Biochemist: A tryptophan on a loop of our target, a Gilvibacter polysaccharide lyase, meets both helices of a 68-residue minibinder.

The target sequence is: MPKPINAFSDDFNAHEKTWIRKQVANTSRYQIVTDPQQEANSCLLLAQHPKDHFGGAKRSEYVFRPYTKAGKLVRYSFKFMFPNDFFKHRSAKDWLIVQQWHDEPPRWTAWEDYKENTRPPVALLLGLKKDAPITIEYGYGLKSNSYDQERVFVFKDSLRPMTWYTFSNEIFWSQDDNLGYSKPMLNGIPFVPESVDSENKVYGANMYNSVPNFYKFGLYGNKKSQDTIAVFLDDFRFEVVSSD

The starting binder is: MEFTEEERENLREAFKLFLKFVERLKNGKIDIDVASDELLDKMEEHFDPEKTEFFMKFFREVFERVKR

Co-folded model of the target and the binder:
Amino acid sequence: MPKPINAFSDDFNAHEKTWIRKQVANTSRYQIVTDPQQEANSCLLLAQHPKDHFGGAKRSEYVFRPYTKAGKLVRYSFKFMFPNDFFKHRSAKDWLIVQQWHDEPPRWTAWEDYKENTRPPVALLLGLKKDAPITIEYGYGLKSNSYDQERVFVFKDSLRPMTWYTFSNEIFWSQDDNLGYSKPMLNGIPFVPESVDSENKVYGANMYNSVPNFYKFGLYGNKKSQDTIAVFLDDFRFEVVSSD
Amino acid sequence: MEFTEEERENLREAFKLFLKFVERLKNGKIDIDVASDELLDKMEEHFDPEKTEFFMKFFREVFERVKR
Repeated sequence: MPKPINAFSDDFNAHEKTWIRKQVANTSRYQIVTDPQQEANSCLLLAQHPKDHFGGAKRSEYVFRPYTKAGKLVRYSFKFMFPNDFFKHRSAKDWLIVQQWHDEPPRWTAWEDYKENTRPPVALLLGLKKDAPITIEYGYGLKSNSYDQERVFVFKDSLRPMTWYTFSNEIFWSQDDNLGYSKPMLNGIPFVPESVDSENKVYGANMYNSVPNFYKFGLYGNKKSQDTIAVFLDDFRFEVVSSD
Repeated sequence: MEFTEEERENLREAFKLFLKFVERLKNGKIDIDVASDELLDKMEEHFDPEKTEFFMKFFREVFERVKR
């Protein structure tokens, strides 16, 4: 078992950090670019084209594996911005995952043999509807559960073009419904309202097996989408919070 | 290069998974980058970086030849 990574950051300022892998159709889908809102800053640009796929899914994502065990508290954040082109006319209802923590097959089981629900335990999503404002949504514990409506929290404001958003989260990793939780925020504003929890936390198991969840951010979209899309990403930070 | 008994068992499992992916590559059922990525994930869970790199070099070379 690899040693856990207890701290990691990448500000995308010219020096590539050790991201373990990139899940992209080809190398032209990612590049370090000048931040269009601040010329002194560099950021990551990820793109996804209509015919792109990786593993039978439409994705352009950076992958991070901290190997954080159950019973640990983590904090992480990143910035994202969607360009004007993202807001052009869309043909139908659609969805897009911007970041996720995902379970994975234990031992030497291949993904094709893994019988668990493939929905991520944690996701940040955009709700894409024809001619409507784009919603920003947080999904928690999306593995097949007894509820048809997954624990999804819709942010109060719609996504705006060419605007940096800081997503931040605090997660206590557990397979126990009474212990696992997250506290997601966008620009310091909680996704989880106080009416649900006085500390803006959502509780529930967030590990589907004993293997540590792994992290991806970027673009994971519907196979049927005909759009070319891109996202700017910046200032990824991750840490395991020290216990006393 | 030395291997614990647990590592020897894991190496047998690694080769089983590798051969599964070789067959899928031959049949066009998996992309080479995906096969390499999945196998690397499993290697990193069970082996130190030196052993992982050593075997992954071999696995990737075979994948490239089979893809051709």

Structural biologist: That is the target's Trp108. All structures and binding effects here are computed, and none has been checked by experiment. Each mutant is compared with the baseline, the best design so far.

Biochemist: What does K42V do, in the binder's helix 2?

Structural biologist: It ranks far lower. Lys42 lies against target Arg107 and Trp108 and hydrogen-bonds to the backbone of Pro105, Arg107 and Thr109. Valine's short side chain cannot make those bonds, which may be why no reliable complex emerges.

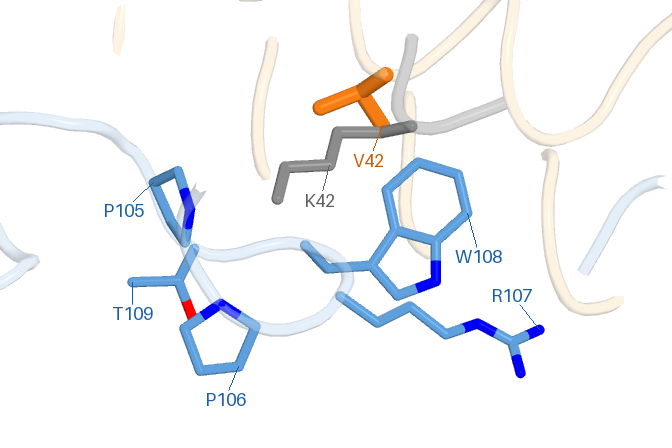
K42V, with the old side chain gray, the new one orange, and target Pro105 through Thr109 blue. The close-ups each come from a single predicted structure, whose polar contacts are dashed; the text follows the consensus of the predictions, so the two can differ.

Biochemist: And D37S, on the same helix?

Structural biologist: Predicted binding is about unchanged, so Asp37 stays. It forms a salt bridge with target Arg21, hydrogen-bonds to Gln23 and touches Phe54. Serine only grazes the first two, suggesting these contacts add little.

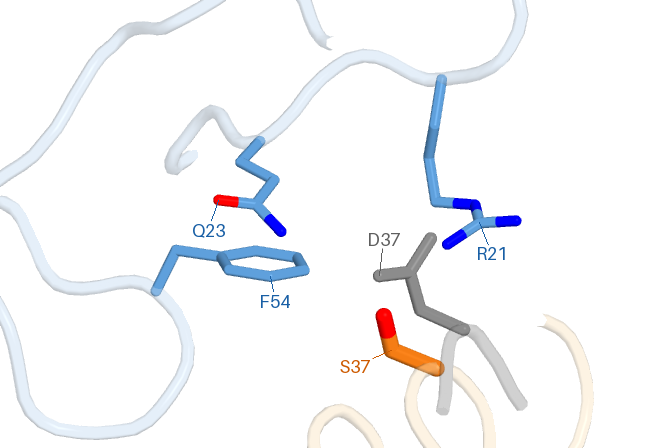
D37S beside target Arg21, Gln23 and Phe54.

Biochemist: What about D41F, a turn along?

Structural biologist: This mutant ranks higher and becomes the baseline. Asp41 pairs with target Arg21 and Arg65 but sits near the acidic Glu104. Phenylalanine rests against both arginines and target Phe214, while its backbone and binder Glu44 each gain a bond to Arg65. Added packing and reduced repulsion probably outweigh the lost salt bridges.

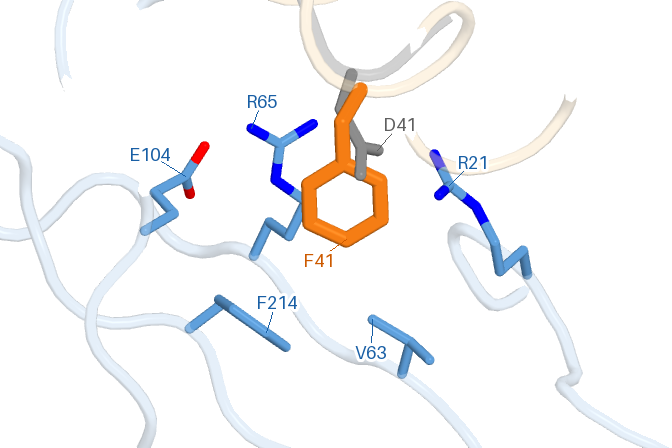
D41F among target Arg21, Arg65, Glu104 and Phe214.

Biochemist: How does E38D fare?

Structural biologist: Predicted binding is stronger, and the mutation is kept. The shorter acid still hydrogen-bonds to the backbone of target Trp111 and now touches Ala110, perhaps fitting the loop more snugly. Binder Lys42 shifts from target Pro105 and Arg107 to the Thr109 backbone.

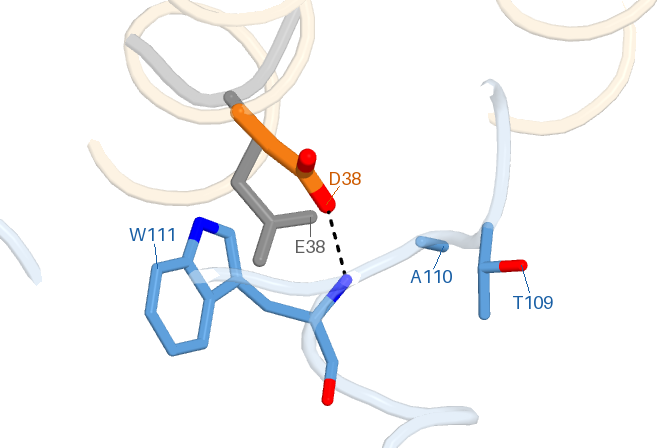
E38D beside target Thr109, Ala110 and Trp111.

Biochemist: And R24E in helix 1 with E45F in helix 2?

Structural biologist: The pair ranks higher, so both join the baseline. Position 24 trades a salt bridge with target Glu112 for likely repulsion. Position 45 loses its salt bridge to target Arg65, but no longer puts an acid near Glu104, and its ring settles against Met1, Tyr67 and Val211. That packing looks favorable, though this mutant cannot separate the two effects.

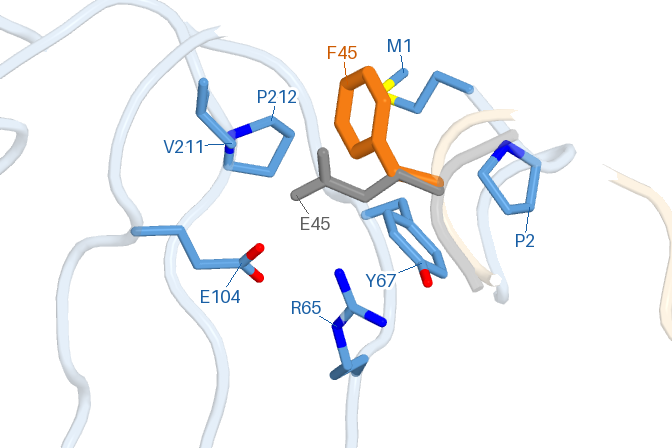
E45F among target Met1, Arg65, Tyr67 and Val211.

Biochemist: What happens with E13R, in helix 1?

Structural biologist: Predicted binding is much weaker. Both side chains touch target Trp108, but arginine brings a positive charge near Arg107, so repulsion may contribute.

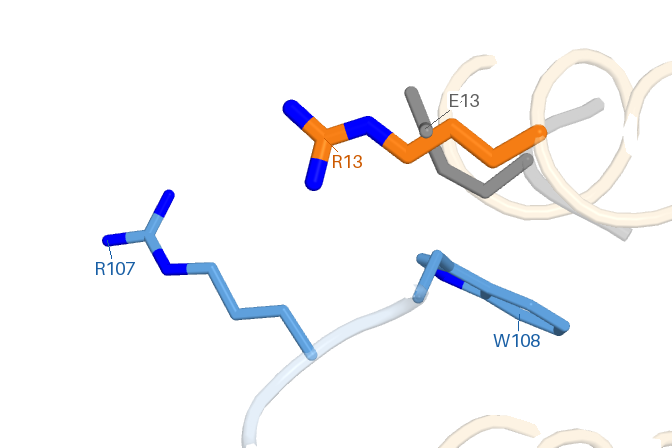
E13R beside target Arg107 and Trp108.

Biochemist: And L40Q, in helix 2?

Structural biologist: It ranks far lower. Leu40 leans on target Arg21, whereas the glutamine mutant has no dependable placement. A nonpolar surface may better suit the arginine's hydrocarbon stem.

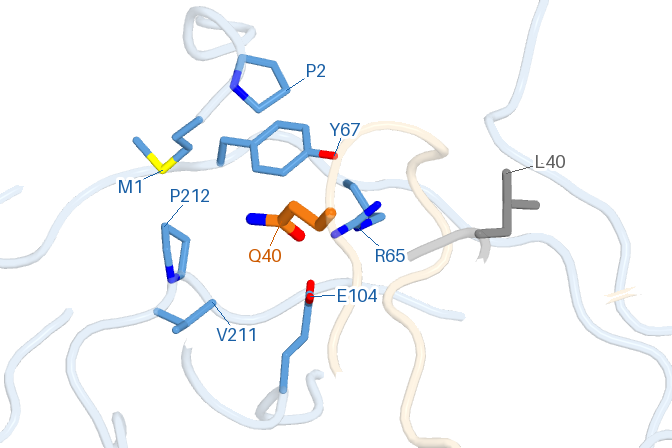
L40Q overlaid on the baseline pose, with target Met1, Arg65, Tyr67 and Val211.

Biochemist: What does D38F do?

Structural biologist: Predicted binding weakens sharply. The ring adds contact with target Pro105 and Thr109 but cannot hydrogen-bond to the Trp111 backbone. Binder Phe41 also loses its contact with target Phe214 and its bond to Arg65, suggesting that bulk here disturbs the neighboring fit.

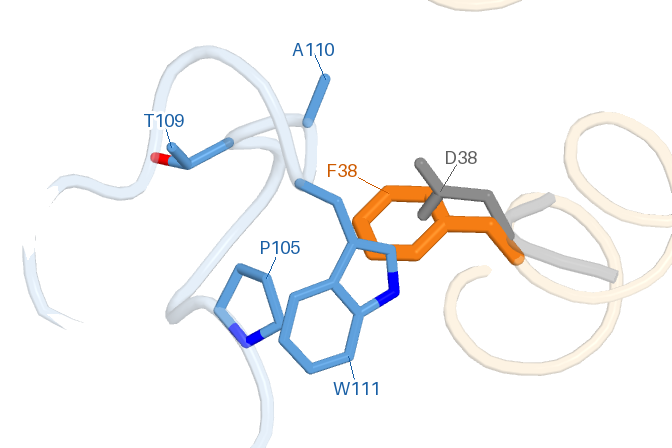
D38F among target Pro105, Thr109, Ala110 and Trp111.

Biochemist: How about E13M?

Structural biologist: It ranks about level, and Glu13 stays. Methionine keeps the contact with target Trp108, so the negative charge seems dispensable.

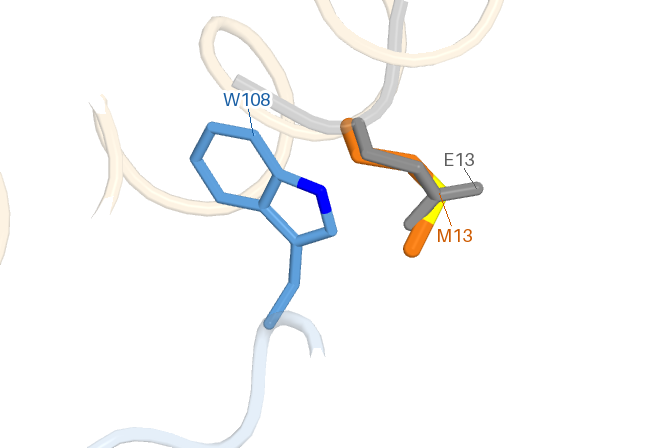
E13M beside target Trp108.

Biochemist: And D38Q together with F45L?

Structural biologist: That mutant ranks lower. Gln38 keeps the bond to target Trp111 but, like the similarly long glutamate, misses Ala110. Leu45 touches the same residues as phenylalanine with a smaller surface. Either change could be responsible.

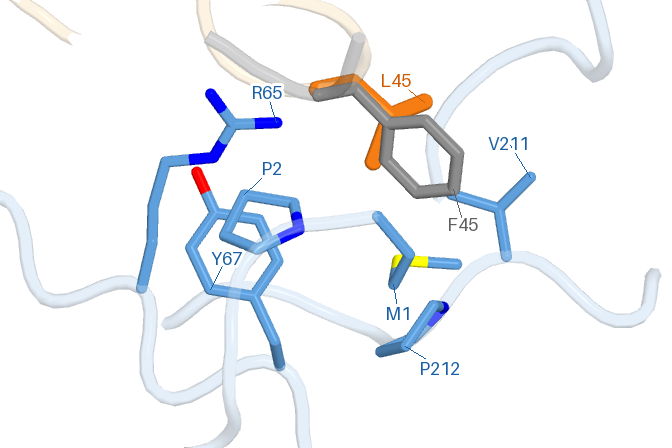
F45L among target Met1, Tyr67 and Val211.

Biochemist: What about F21Y, in helix 1, with K42A?

Structural biologist: Predicted binding is far weaker. Phe21 rests on target Ala110, which tyrosine only brushes. Ala42 still touches target Trp108 but loses Thr109, and binder Asp38 loses its bond to target Trp111. This fits K42V in suggesting a role for lysine, though tyrosine may share the blame.

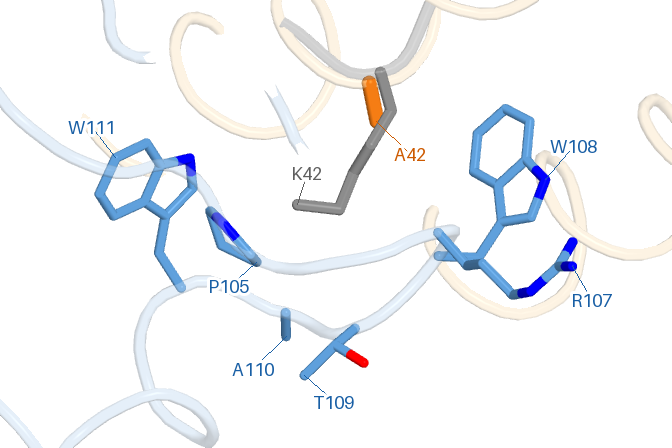
K42A beside target Arg107, Trp108 and Thr109.

Biochemist: And E13V with K20H, both in helix 1?

Structural biologist: Together they rank lower. Val13 still meets target Trp108. Lys20's salt bridges to target Glu112 and Asp113 give way to a hydrogen bond from histidine to Glu112, and binder Phe21 leaves target Ala110. A mostly neutral histidine plausibly suits those acids less, but valine may matter too.

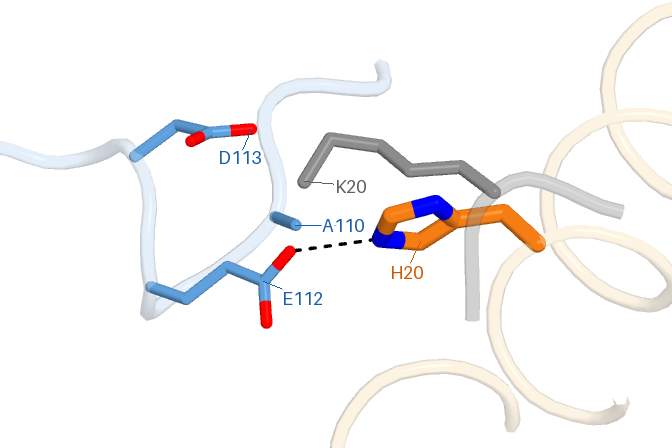
K20H beside target Ala110, Glu112 and Asp113.

Biochemist: How does L17N do, on that helix?

Structural biologist: It ranks far lower. Leu17 only skims target Trp108 and Ala110, yet the mutant yields no trustworthy complex. The contacts don't explain that; leucine may support the binder's own fold.

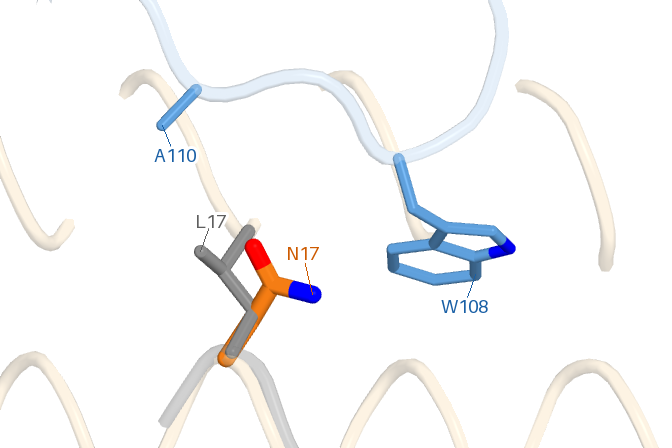
L17N near target Trp108 and Ala110.

Biochemist: And L39T, in helix 2?

Structural biologist: Predicted binding is much weaker, and the binder's placement becomes uncertain. Leu39 hardly reaches target Trp108, so the cause may be internal: threonine is smaller, more polar and less suited to a helix.

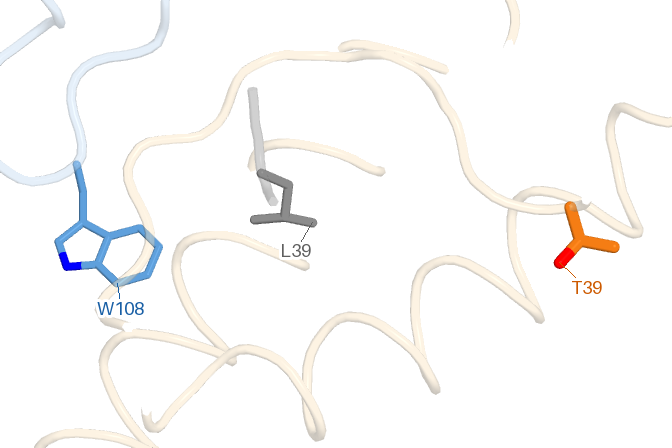
L39T overlaid on the baseline pose, near target Trp108.

Biochemist: What about N10L, in helix 1, with F41E?

Structural biologist: The combination ranks lower. Leu10 touches target Trp108 without asparagine's hydrogen bond. Glu41 gains a salt bridge to target Arg21 and a hydrogen bond to Trp111, but loses Phe214 and returns an acid to the vicinity of Glu104. That echoes Asp41, although neither mutation is isolated.

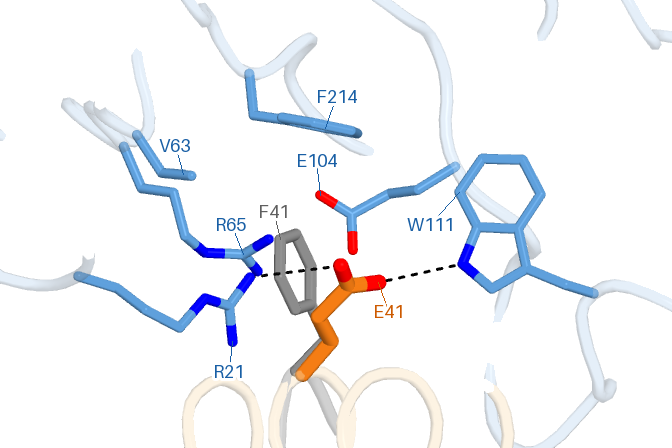
F41E among target Arg21, Glu104, Trp111 and Phe214.

Biochemist: And F45Q alone?

Structural biologist: Predicted binding is weaker. Glutamine keeps the contacts with target Met1 and hydrogen-bonds to Glu104, but gives up Tyr67 and Val211. This patch appears to prefer nonpolar packing to an added polar bond.

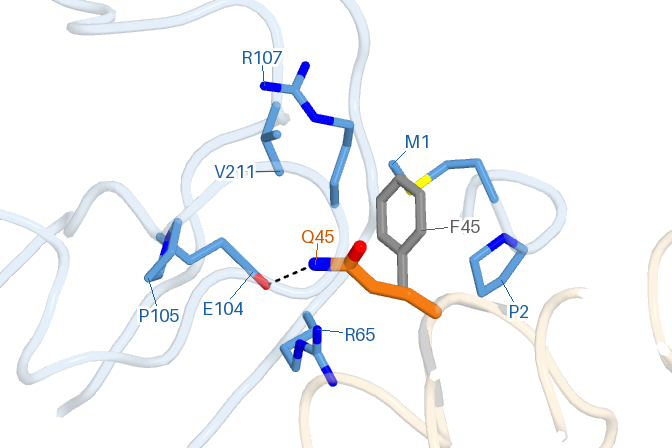
F45Q among target Met1, Glu104 and Val211.

Biochemist: What comes of N10F with D33T?

Structural biologist: They rank far lower. Asn10 hydrogen-bonds to target Trp108, while Asp33, in helix 2, touches target Phe54 and bonds to the Gly55 backbone. With no credible model of the mutant complex, the new contacts and each mutation's share are unknown.

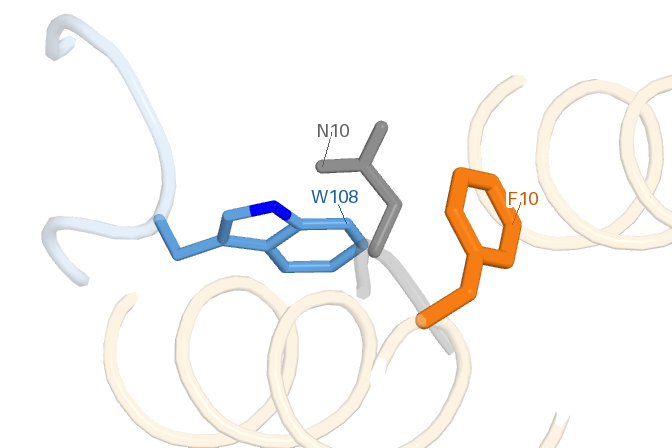
N10F overlaid on the baseline pose, beside target Trp108.

Biochemist: And E13I?

Structural biologist: Predicted binding is far weaker. Isoleucine still touches target Trp108, so the contacts offer no explanation. Since methionine is tolerated, branching near the backbone may fit poorly here, which could also apply to valine.

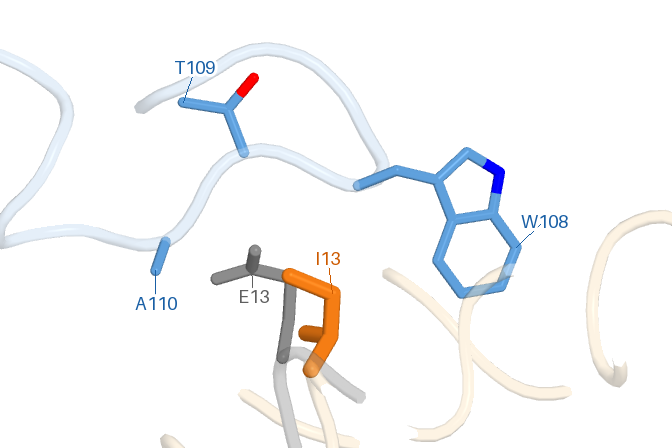
E13I, with the old binder overlaid on the new pose, near target Trp108, Thr109 and Ala110.

Biochemist: Which design is best overall?

Structural biologist: The one carrying R24E, E38D, D41F and E45F. It ranks far higher than the start, with a confidently predicted interface.

Its sequence is: MEFTEEERENLREAFKLFLKFVEELKNGKIDIDVASDDLLFKMEFHFDPEKTEFFMKFFREVFERVKR

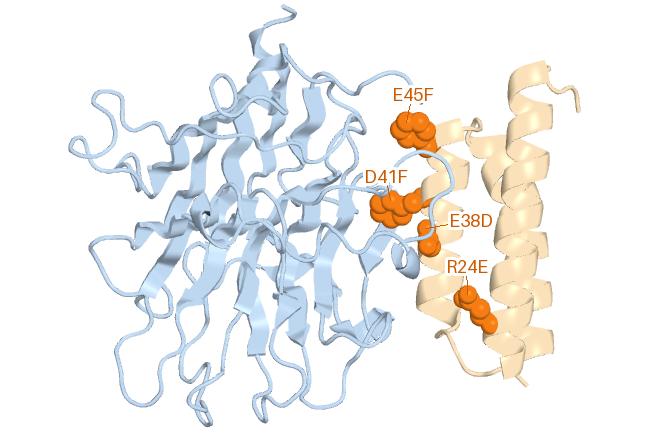
The final complex, with the target pale blue, the binder pale orange and the changed side chains as orange spheres.

Biochemist: So what does this target want from a binder?

Structural biologist: The predictions favor phenylalanine at binder positions 41 and 45, the first against target Arg21, Arg65 and Phe214, the second against Met1, Tyr67 and Val211. Along the target's Trp108 loop, they favor a short acid at 38 and lysine at 42, both bonding to backbone. They also favor keeping the binder's leucines at 17, 39 and 40, even where target contact is slight, and an unbranched glutamate or methionine at 13.

Binder Asn10, Lys20, Phe21 and Asp33 seem worth keeping, though the evidence comes only from paired mutations, and Glu24 has no demonstrated benefit of its own. The predictions argue against acids near target Glu104, bulk at binder position 38, polar replacements for those leucines, and arginine or isoleucine at 13.